# Designing a minibinder against a cyanobacterial toxin-family repressor

What stands out on this target's binding face? A lone glutamate on a helix, in a neighbourhood where most of the charges are positive. Around it lie a greasy patch and several lysines, so a binder here has to satisfy both oil and charge.

What is the target? It is the cytotoxic translational repressor of a toxin-antitoxin stability system, from Cyanophyceae, and the chain shown may be one domain of it. The binder is a 75-residue minibinder.

The target sequence: MKYRIAKAFIKQSAKIKDPKTLAKIGTTIEQISDAVTLQDIPSLEPLQGFPNYYRIRFDYPYRRGIYCDGGDIEILKVGSREGFYKEFP

The starting binder: GLYERARAEAERLRREGKLSDDLVRFALAIFKGFLNELEERRTRPRARRRARYPASEPEFEREKERFLAALLRAQ

This is the structural model for those sequences.
């Protein structure tokens, strides 16, 4: 699927110092890129109460938020479980 | 073009042992996202979007350099 990347995601990724975590984030972006539909994305879950908003759990405790409107994806945020839900959506 | 040059730079850093294969793949995924944003702005310049960068080729180069520097610090 075609995707764009929000500035907040770039800033949050740049703060992560663990190369293994960064590599896993890269893998989830590739999964989004390779997917034909949202259902092809592993660990994608809708965010209750927020239409068109989704999260991807890729390793405890990390989460990624995405937005999808008619087939295009915007990768919005990434963070640890605690910090992620304070700011997402 | 912009993406091919950015890719070549990241792959050079891999050959020099400065970035792992996995971080180069991550960088390339990010640079593809940057290119997608530039293409969207060319076709829909008045669209309001959360992602507002890069808006130009110079901004693409600046954001690329910032992101590569961040990955190098994380190695």
């Amino acid at each position: 699927m075609k995707y764009r990347i929000a500035k907040a995601f770039i800033k949050q990724s740049a703060k992560i110092k663990d190369p293994k975590t960064l590599a896993k984030i890269g893998t989830t972006i590739e999964q989004i890129s390779d997917a034909v539909t949202l259902q092809d994305i592993p660990s994608l879950e809708p965010l209750q109460g927020f239409p068109n908003y989704y999260r991807i759990r890729f390793d405890y405790p990390y989460r990624r938020g995405i937005y999808c409107d008619g087939g295009d994806i915007e990768i919005l945020k990434v963070g640890s479980r605690e910090g992620f839900y304070k700011e997402f959506p | 073009g912009l993406y091919e040059r950015a890719r070549a730079e990241a792959e050079r850093l891999r050959r020099e042992g400065k970035l792992s294969d996995d971080l180069v793949r991550f960088a390339l995924a990010i640079f593809k996202g940057f290119l997608n944003e530039l293409e969207e702005r060319r076709t829909r310049p008045r669209a309001r979007r959360r992602a507002r960068y890069p808006a130009s080729e110079p901004e693409f180069e600046r954001e690329k350099e910032r992101f590569l520097a961040a990955l190098l610090r994380a190695q």

How does the starting binder sit? The glutamate is E30 of the target, and the binder's R25 forms a salt bridge with it. Nearby, the binder's L23, F26 and I30 cover target residues such as L22, I25 and I10. Binder helix 3 adds F67, A70 and A74.

How are the effects known? All of them, like the structures, are computed, not measured: each rests on how a structure prediction model rates the interface. Each design is compared with the running best, which at first is the starting binder.

## A74W

A74 sits on binder helix 3 and packs against the target's K17. The mutation swaps a very small side chain for a very large one. Is the A74W variant a weaker or stronger partner for the target?

Weaker, the model predicts, so the running best stays. W74 still packs on K17, but A70 loses its contact with the target's A14. Perhaps the bulky ring disturbs its small neighbours.

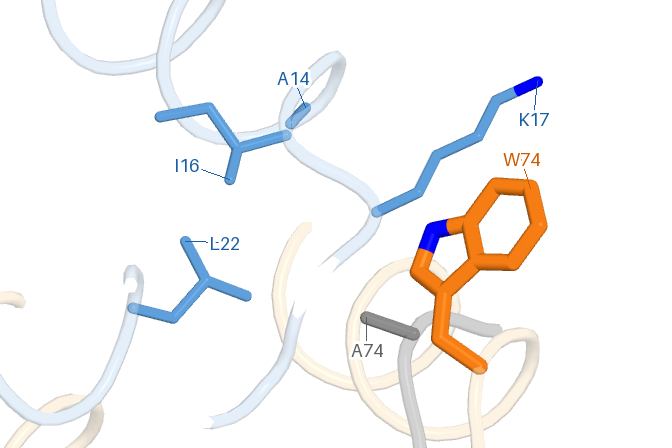
Close-up of A74W, with the old side chain in gray, the new one in orange and target residues A14, I16, K17 and L22 in blue. These views use one predicted model apiece and draw its polar contacts as dashes; the text follows the consensus of the predictions, so the two can differ.

## A74S

The same alanine, still touching K17 of the target, now becomes a serine, close in size but polar. Does A74S reduce the binder's affinity for the target?

Yes, predicted affinity decreases, and the alanine is kept. S74 only grazes I16 and K17. A likely reason is that a polar hydroxyl suits this contact less well than a plain methyl group.

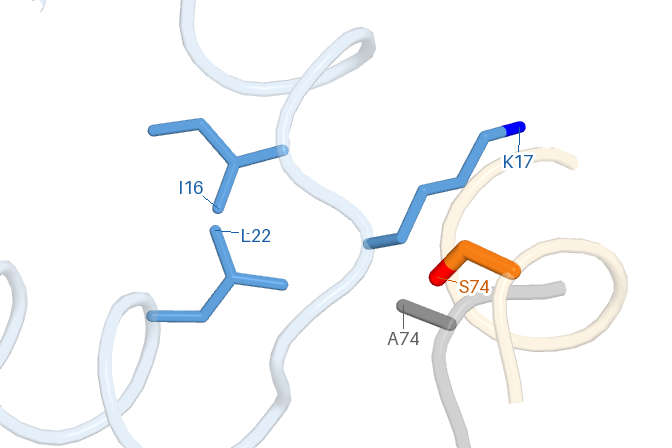
Close-up of A74S, with target residues I16, K17 and L22.

## E37M

E37, on binder helix 2, forms a salt bridge with the target's R4. Methionine is similar in length but carries no charge. What is the expected affinity change for the E37M variant?

A decrease, so this mutation is not carried forward. M37 still packs on R4, but the salt bridge is gone. An oily side chain is probably a poor companion for a charged arginine.

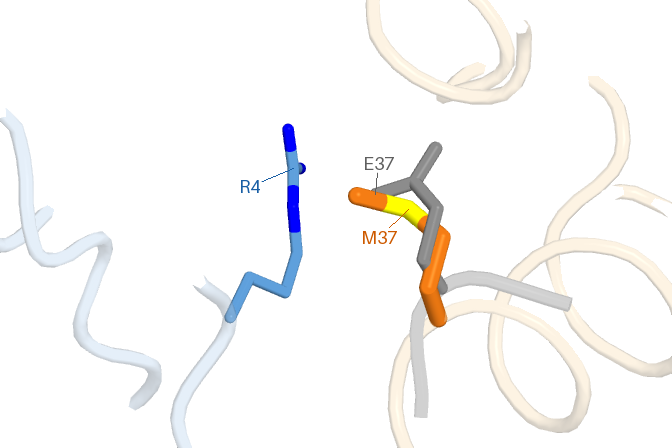
Close-up of E37M, with target residue R4.

## K32L

K32, also on helix 2, lies against the target's Y3. Leucine removes the positive charge and shortens the side chain. Is the K32L variant a weaker or stronger partner for the target?

Much weaker, by the model's estimate, and the running best is unchanged. The prediction no longer settles on a reliable placement for the binder, so there are no new contacts to read. The old contact with Y3 alone does not explain so large a drop.

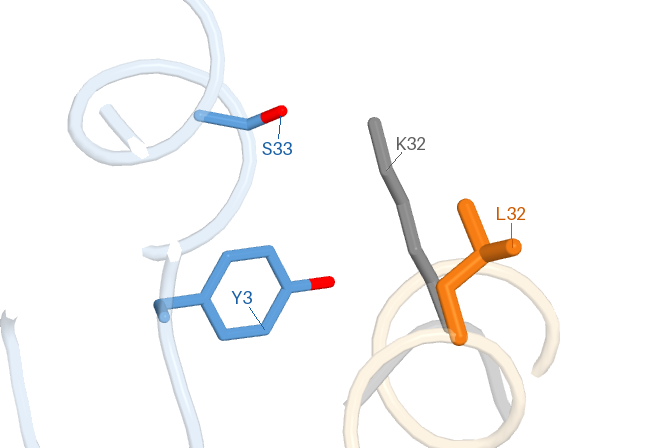
Close-up of K32L, with target residues Y3 and S33.

## E37W

Back at E37, with its salt bridge to the target's R4, the replacement is now tryptophan, large and aromatic. Does E37W reduce the binder's affinity for the target?

Yes, affinity is predicted to fall, and the glutamate stays. W37 rests on R4 without pairing with its charge. As with methionine, a big, mostly nonpolar group seems to be a poor trade here.

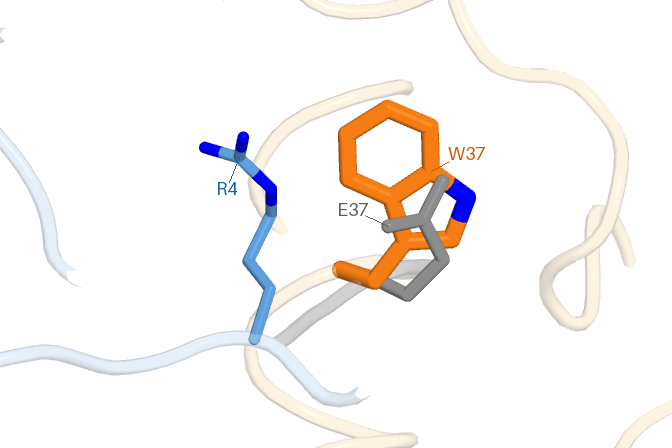
Close-up of E37W, with target residue R4.

## F26L

F26 is at the heart of helix 2's contact, covering L22, I25, G26 and I29 of the target. Leucine keeps the greasy character but is smaller and not aromatic. What is the expected affinity change for the F26L variant?

An increase, and F26L becomes the running best. L26 keeps L22, I25 and G26 but gives up I29. Elsewhere, the binder's F67 now packs on A14 and its L71 on L22. The smaller side chain may let helix 3 settle closer.

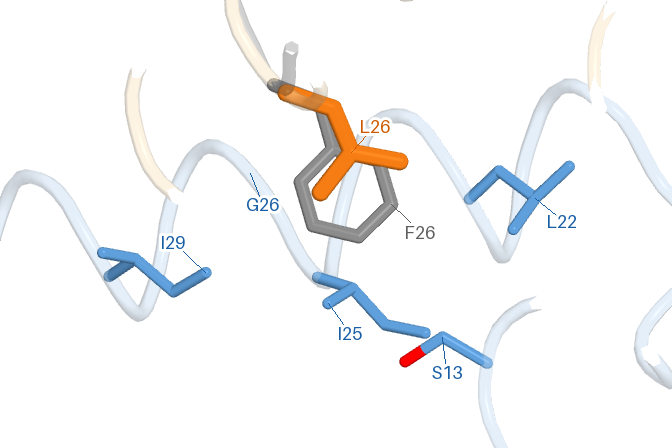
Close-up of F26L, with target residues S13, L22, I25, G26 and I29.

## F67E

In the new running best, F67 on helix 3 packs on I10, S13 and A14 of the target. Glutamate replaces the aromatic ring with a negative charge. Is the F67E variant a weaker or stronger partner for the target?

Weaker, according to the prediction, so F67 remains. The binder shifts, and E67 lies against K7 instead. The G33 backbone bond to I5 and the E37 salt bridge to R4 are both lost. A charged group probably cannot replace a greasy ring beside I10.

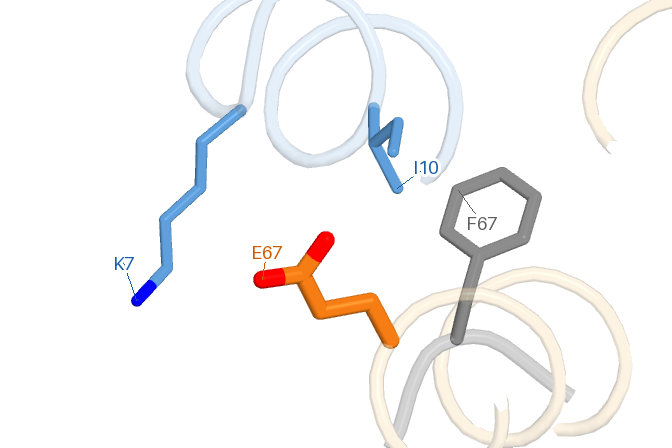
Close-up of F67E, the old binder laid onto the new pose, with target residues K7 and I10.

## L23F

L23, on helix 2, packs on the target's L22. Phenylalanine is also greasy, but bulkier. Does L23F reduce the binder's affinity for the target?

Yes, modelled affinity goes down, and the leucine is retained. F23 reaches P19 as well as L22, yet backbone hydrogen bonds from G33 to I5 and from A51 and R52 to K7 disappear. The extra bulk may cost more fit than its added contact repays.

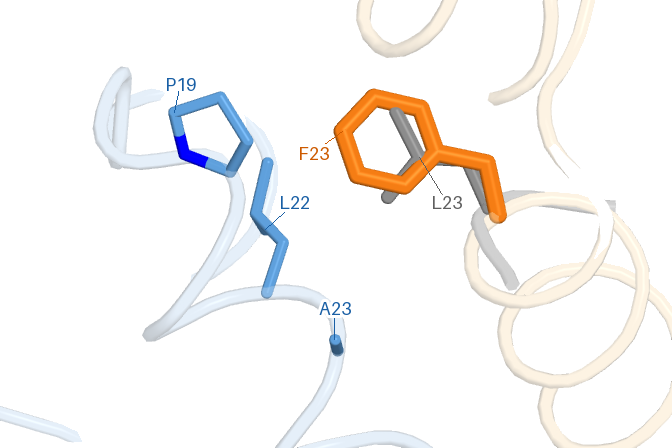
Close-up of L23F, with target residues P19, L22 and A23.

## G33Y

G33 has no side chain to offer; its backbone hydrogen-bonds with the backbone of the target's I5. Tyrosine puts a large ring at this spot. What is the expected affinity change for the G33Y variant?

A large decrease, which leaves the running best in place. The model finds no trustworthy position for the altered binder, so its contacts cannot be read. Sheer size is the likely problem where the two backbones come so close.

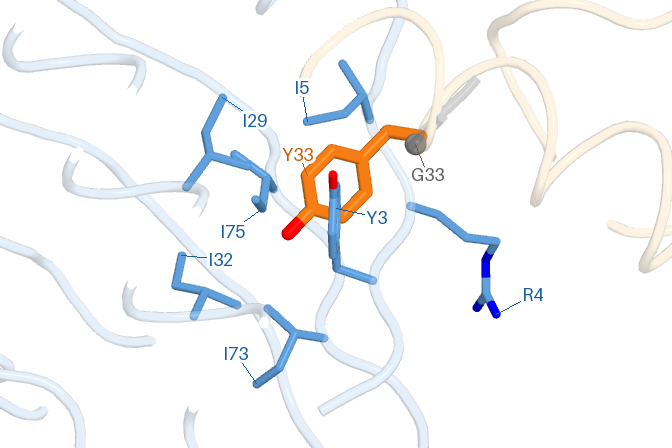
Close-up of G33Y, the variant laid onto the earlier design's pose, with target residues Y3, R4, I5, I29, I32, I73 and I75.

## D22S

D22, on helix 2, packs on the target's A23. Serine is smaller and uncharged. Is the D22S variant a weaker or stronger partner for the target?

Neither, as far as the model can tell, and the running best is kept. S22 hardly reaches A23. Since the thinner contact costs nothing noticeable, neither the aspartate's charge nor its size seems to matter much here.

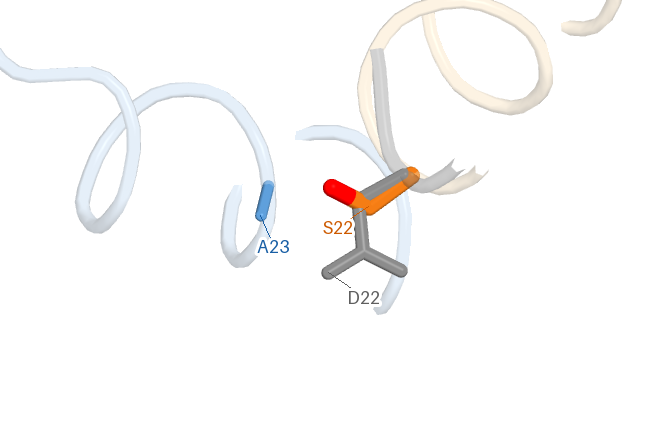
Close-up of D22S, with target residue A23.

## E37G

E37 still packs on R4 of the target and pairs with its charge. Glycine removes the side chain altogether. Does E37G reduce the binder's affinity for the target?

No, predicted affinity increases, and E37G joins F26L in the running best. G37 itself scarcely meets R4, but the binder's N36 and E40 now pack on it. Losing the salt bridge is therefore not harmful in itself; an empty position may give polar neighbours room that methionine or tryptophan would fill.

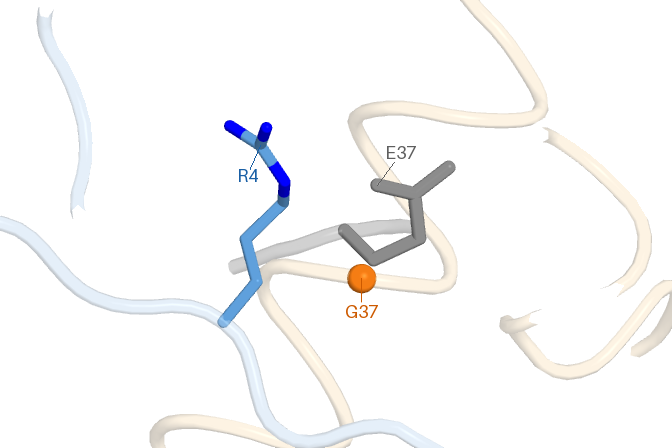
Close-up of E37G, with target residue R4.

## R25K

R25 makes the salt bridge with E30, the target's helical glutamate. Lysine keeps the positive charge on a different head group. What is the expected affinity change for the R25K variant?

A steep decrease, so the arginine stays. The binder takes up a different pose, and K25 has no lasting contact with the target. Charge alone evidently does not suffice, though the contacts don't show why lysine fares so badly.

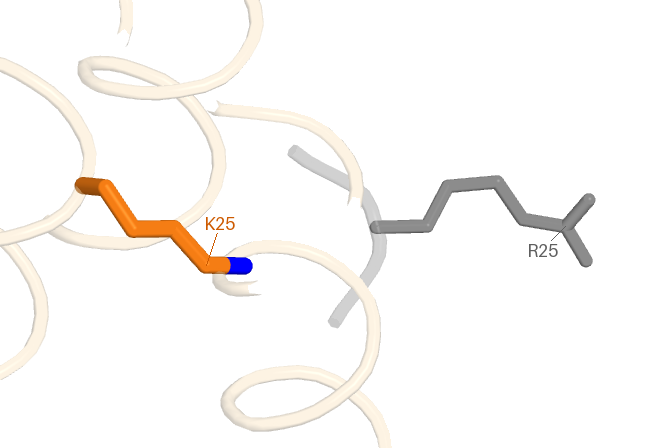
Close-up of R25K, the old binder laid onto the new pose, with no target residue close enough to be drawn.

## P54W

P54 lies in the loop before helix 3 and only brushes the target's K7. Tryptophan offers a much broader surface. Is the P54W variant a weaker or stronger partner for the target?

About equal, in the model's view, and the running best does not change. W54 packs on both K7 and K11. Extra contact with two lysines seems to bring no net gain, perhaps because an aromatic ring leaves their charges without an acidic partner.

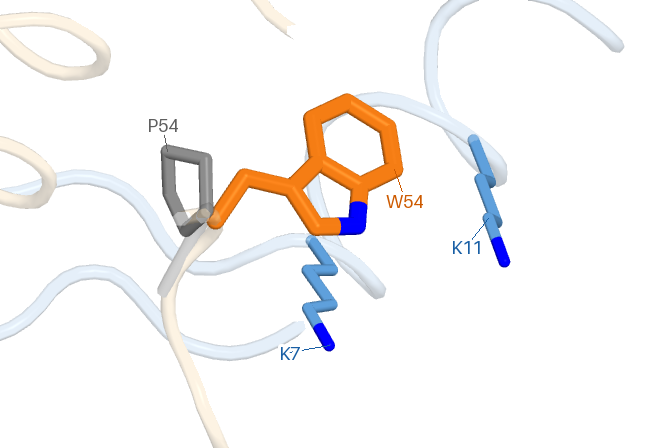
Close-up of P54W, with target residues K7 and K11.

## A70L

A70, on helix 3, packs on the target's A14. Leucine extends the greasy surface. Does A70L reduce the binder's affinity for the target?

No, affinity is predicted to hold steady, and the alanine is kept. L70 touches L22 as well as A14, while F34 loses K7, N36 loses R4 and F67 loses S13. The larger side chain's gain may be offset by these losses.

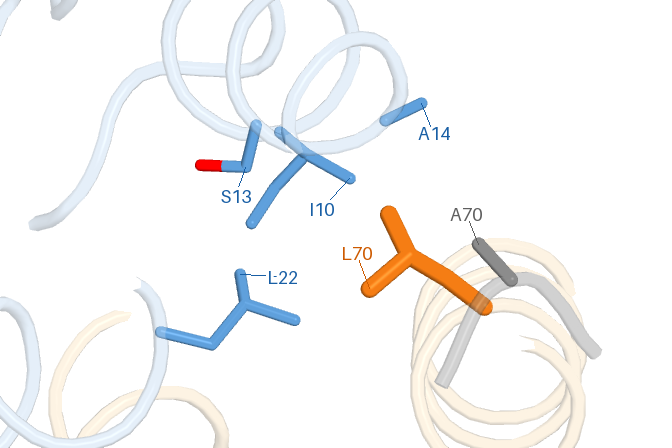
Close-up of A70L, with target residues I10, S13, A14 and L22.

## Q75F

Q75 is the binder's last residue and just skims the target's P19. Phenylalanine makes this loose end large and greasy. What is the expected affinity change for the Q75F variant?

A severe decrease, so the glutamine remains. No dependable pose emerges, and so slight an original contact gives no explanation for the size of the loss.

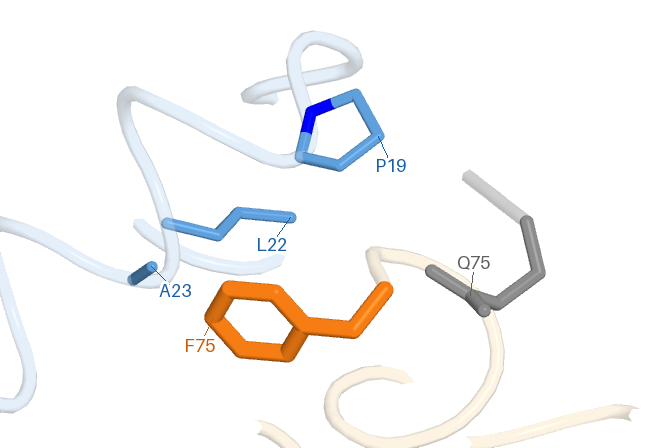
Close-up of Q75F, the variant laid onto the earlier design's pose, with target residues P19, L22 and A23.

## L71A

L71, on helix 3, packs on L22 of the target. Alanine cuts the side chain back. Is the L71A variant a weaker or stronger partner for the target?

Neither, the prediction suggests, and the running best stands. A71 has no steady contact with the target, though the binder's E59 now packs on K7. Other greasy residues around L22 may make this one dispensable.

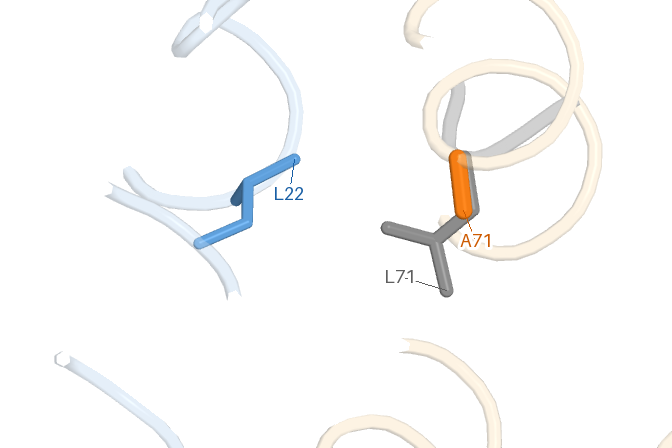
Close-up of L71A, with target residue L22.

## L23I

L23 still packs on the target's L22. Isoleucine has the same size and greasiness but a different branching. Does L23I reduce the binder's affinity for the target?

No, modelled affinity stays level, and the leucine is kept. I23 packs on L22 just as before, which fits a position that accepts a medium-sized greasy side chain.

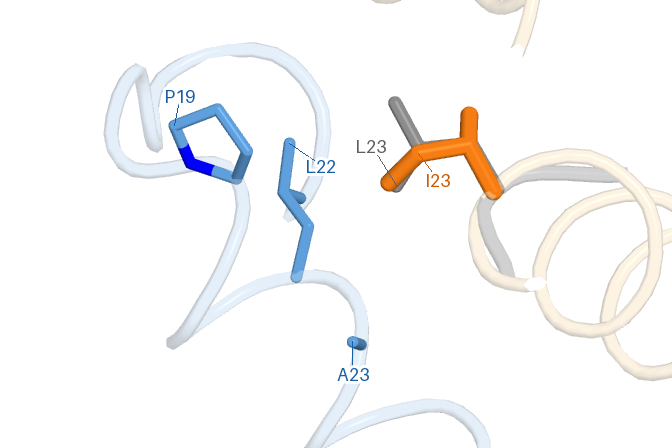
Close-up of L23I, with target residues P19, L22 and A23.

## E40P

E40, near the end of helix 2, packs on R4 of the target. Proline removes the charge and is usually unwelcome inside a helix. What is the expected affinity change for the E40P variant?

None to speak of, and the running best is unchanged. P40 has no steady contact, A74 no longer packs on K17, and R73 comes near that lysine, like charge facing like. The contacts look poorer, so they do not explain the even result.

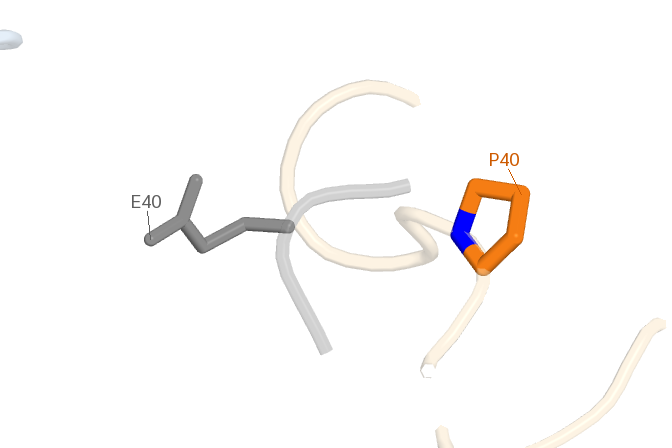
Close-up of E40P, the old binder laid onto the new pose, with no target residue close enough to be drawn.

## F26L + E37G

Which design ends up on top? The one carrying F26L + E37G, predicted to be far better than the starting binder.

The final binder: GLYERARAEAERLRREGKLSDDLVRLALAIFKGFLNGLEERRTRPRARRRARYPASEPEFEREKERFLAALLRAQ

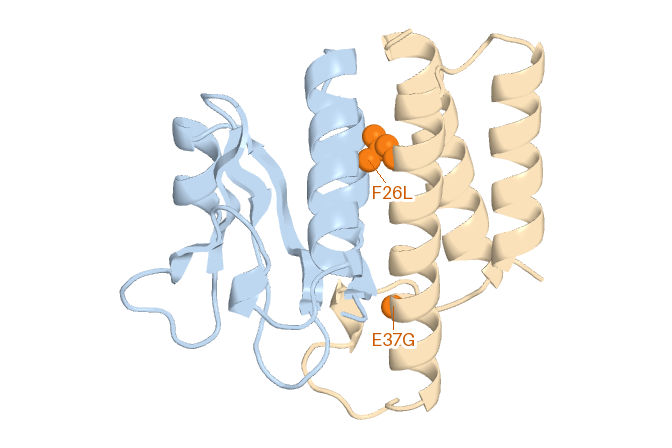
The whole final complex, with the target in pale blue, the binder in pale orange and the side chains that differ from the start as orange spheres.

## What does this target want from a binder?

Which positions carry the interface? The predictions favor a greasy core on helix 2, facing L22, I25 and I10 of the target. Position 26 does better with leucine than with phenylalanine, and position 23 takes leucine or isoleucine but not the bulkier phenylalanine. On helix 3, position 67 favors an aromatic ring over an acid, and position 74 favors small, nonpolar alanine over serine or tryptophan.

Where does charge matter? Arginine at position 25, facing E30, is strongly favored over lysine. K32 is strongly favored over leucine, for reasons the contacts leave open. Near R4, position 37 is best left as glycine; methionine and tryptophan do worse than glutamate there, though they were tried before F26L was in place.

What should be avoided? Bulk at G33, where the backbones meet, and a greasy ring at the tail end, position 75. Which positions are forgiving? Single changes at 22, 40, 54, 70 and 71 leave the prediction about level, so added contact there is no promise of tighter binding.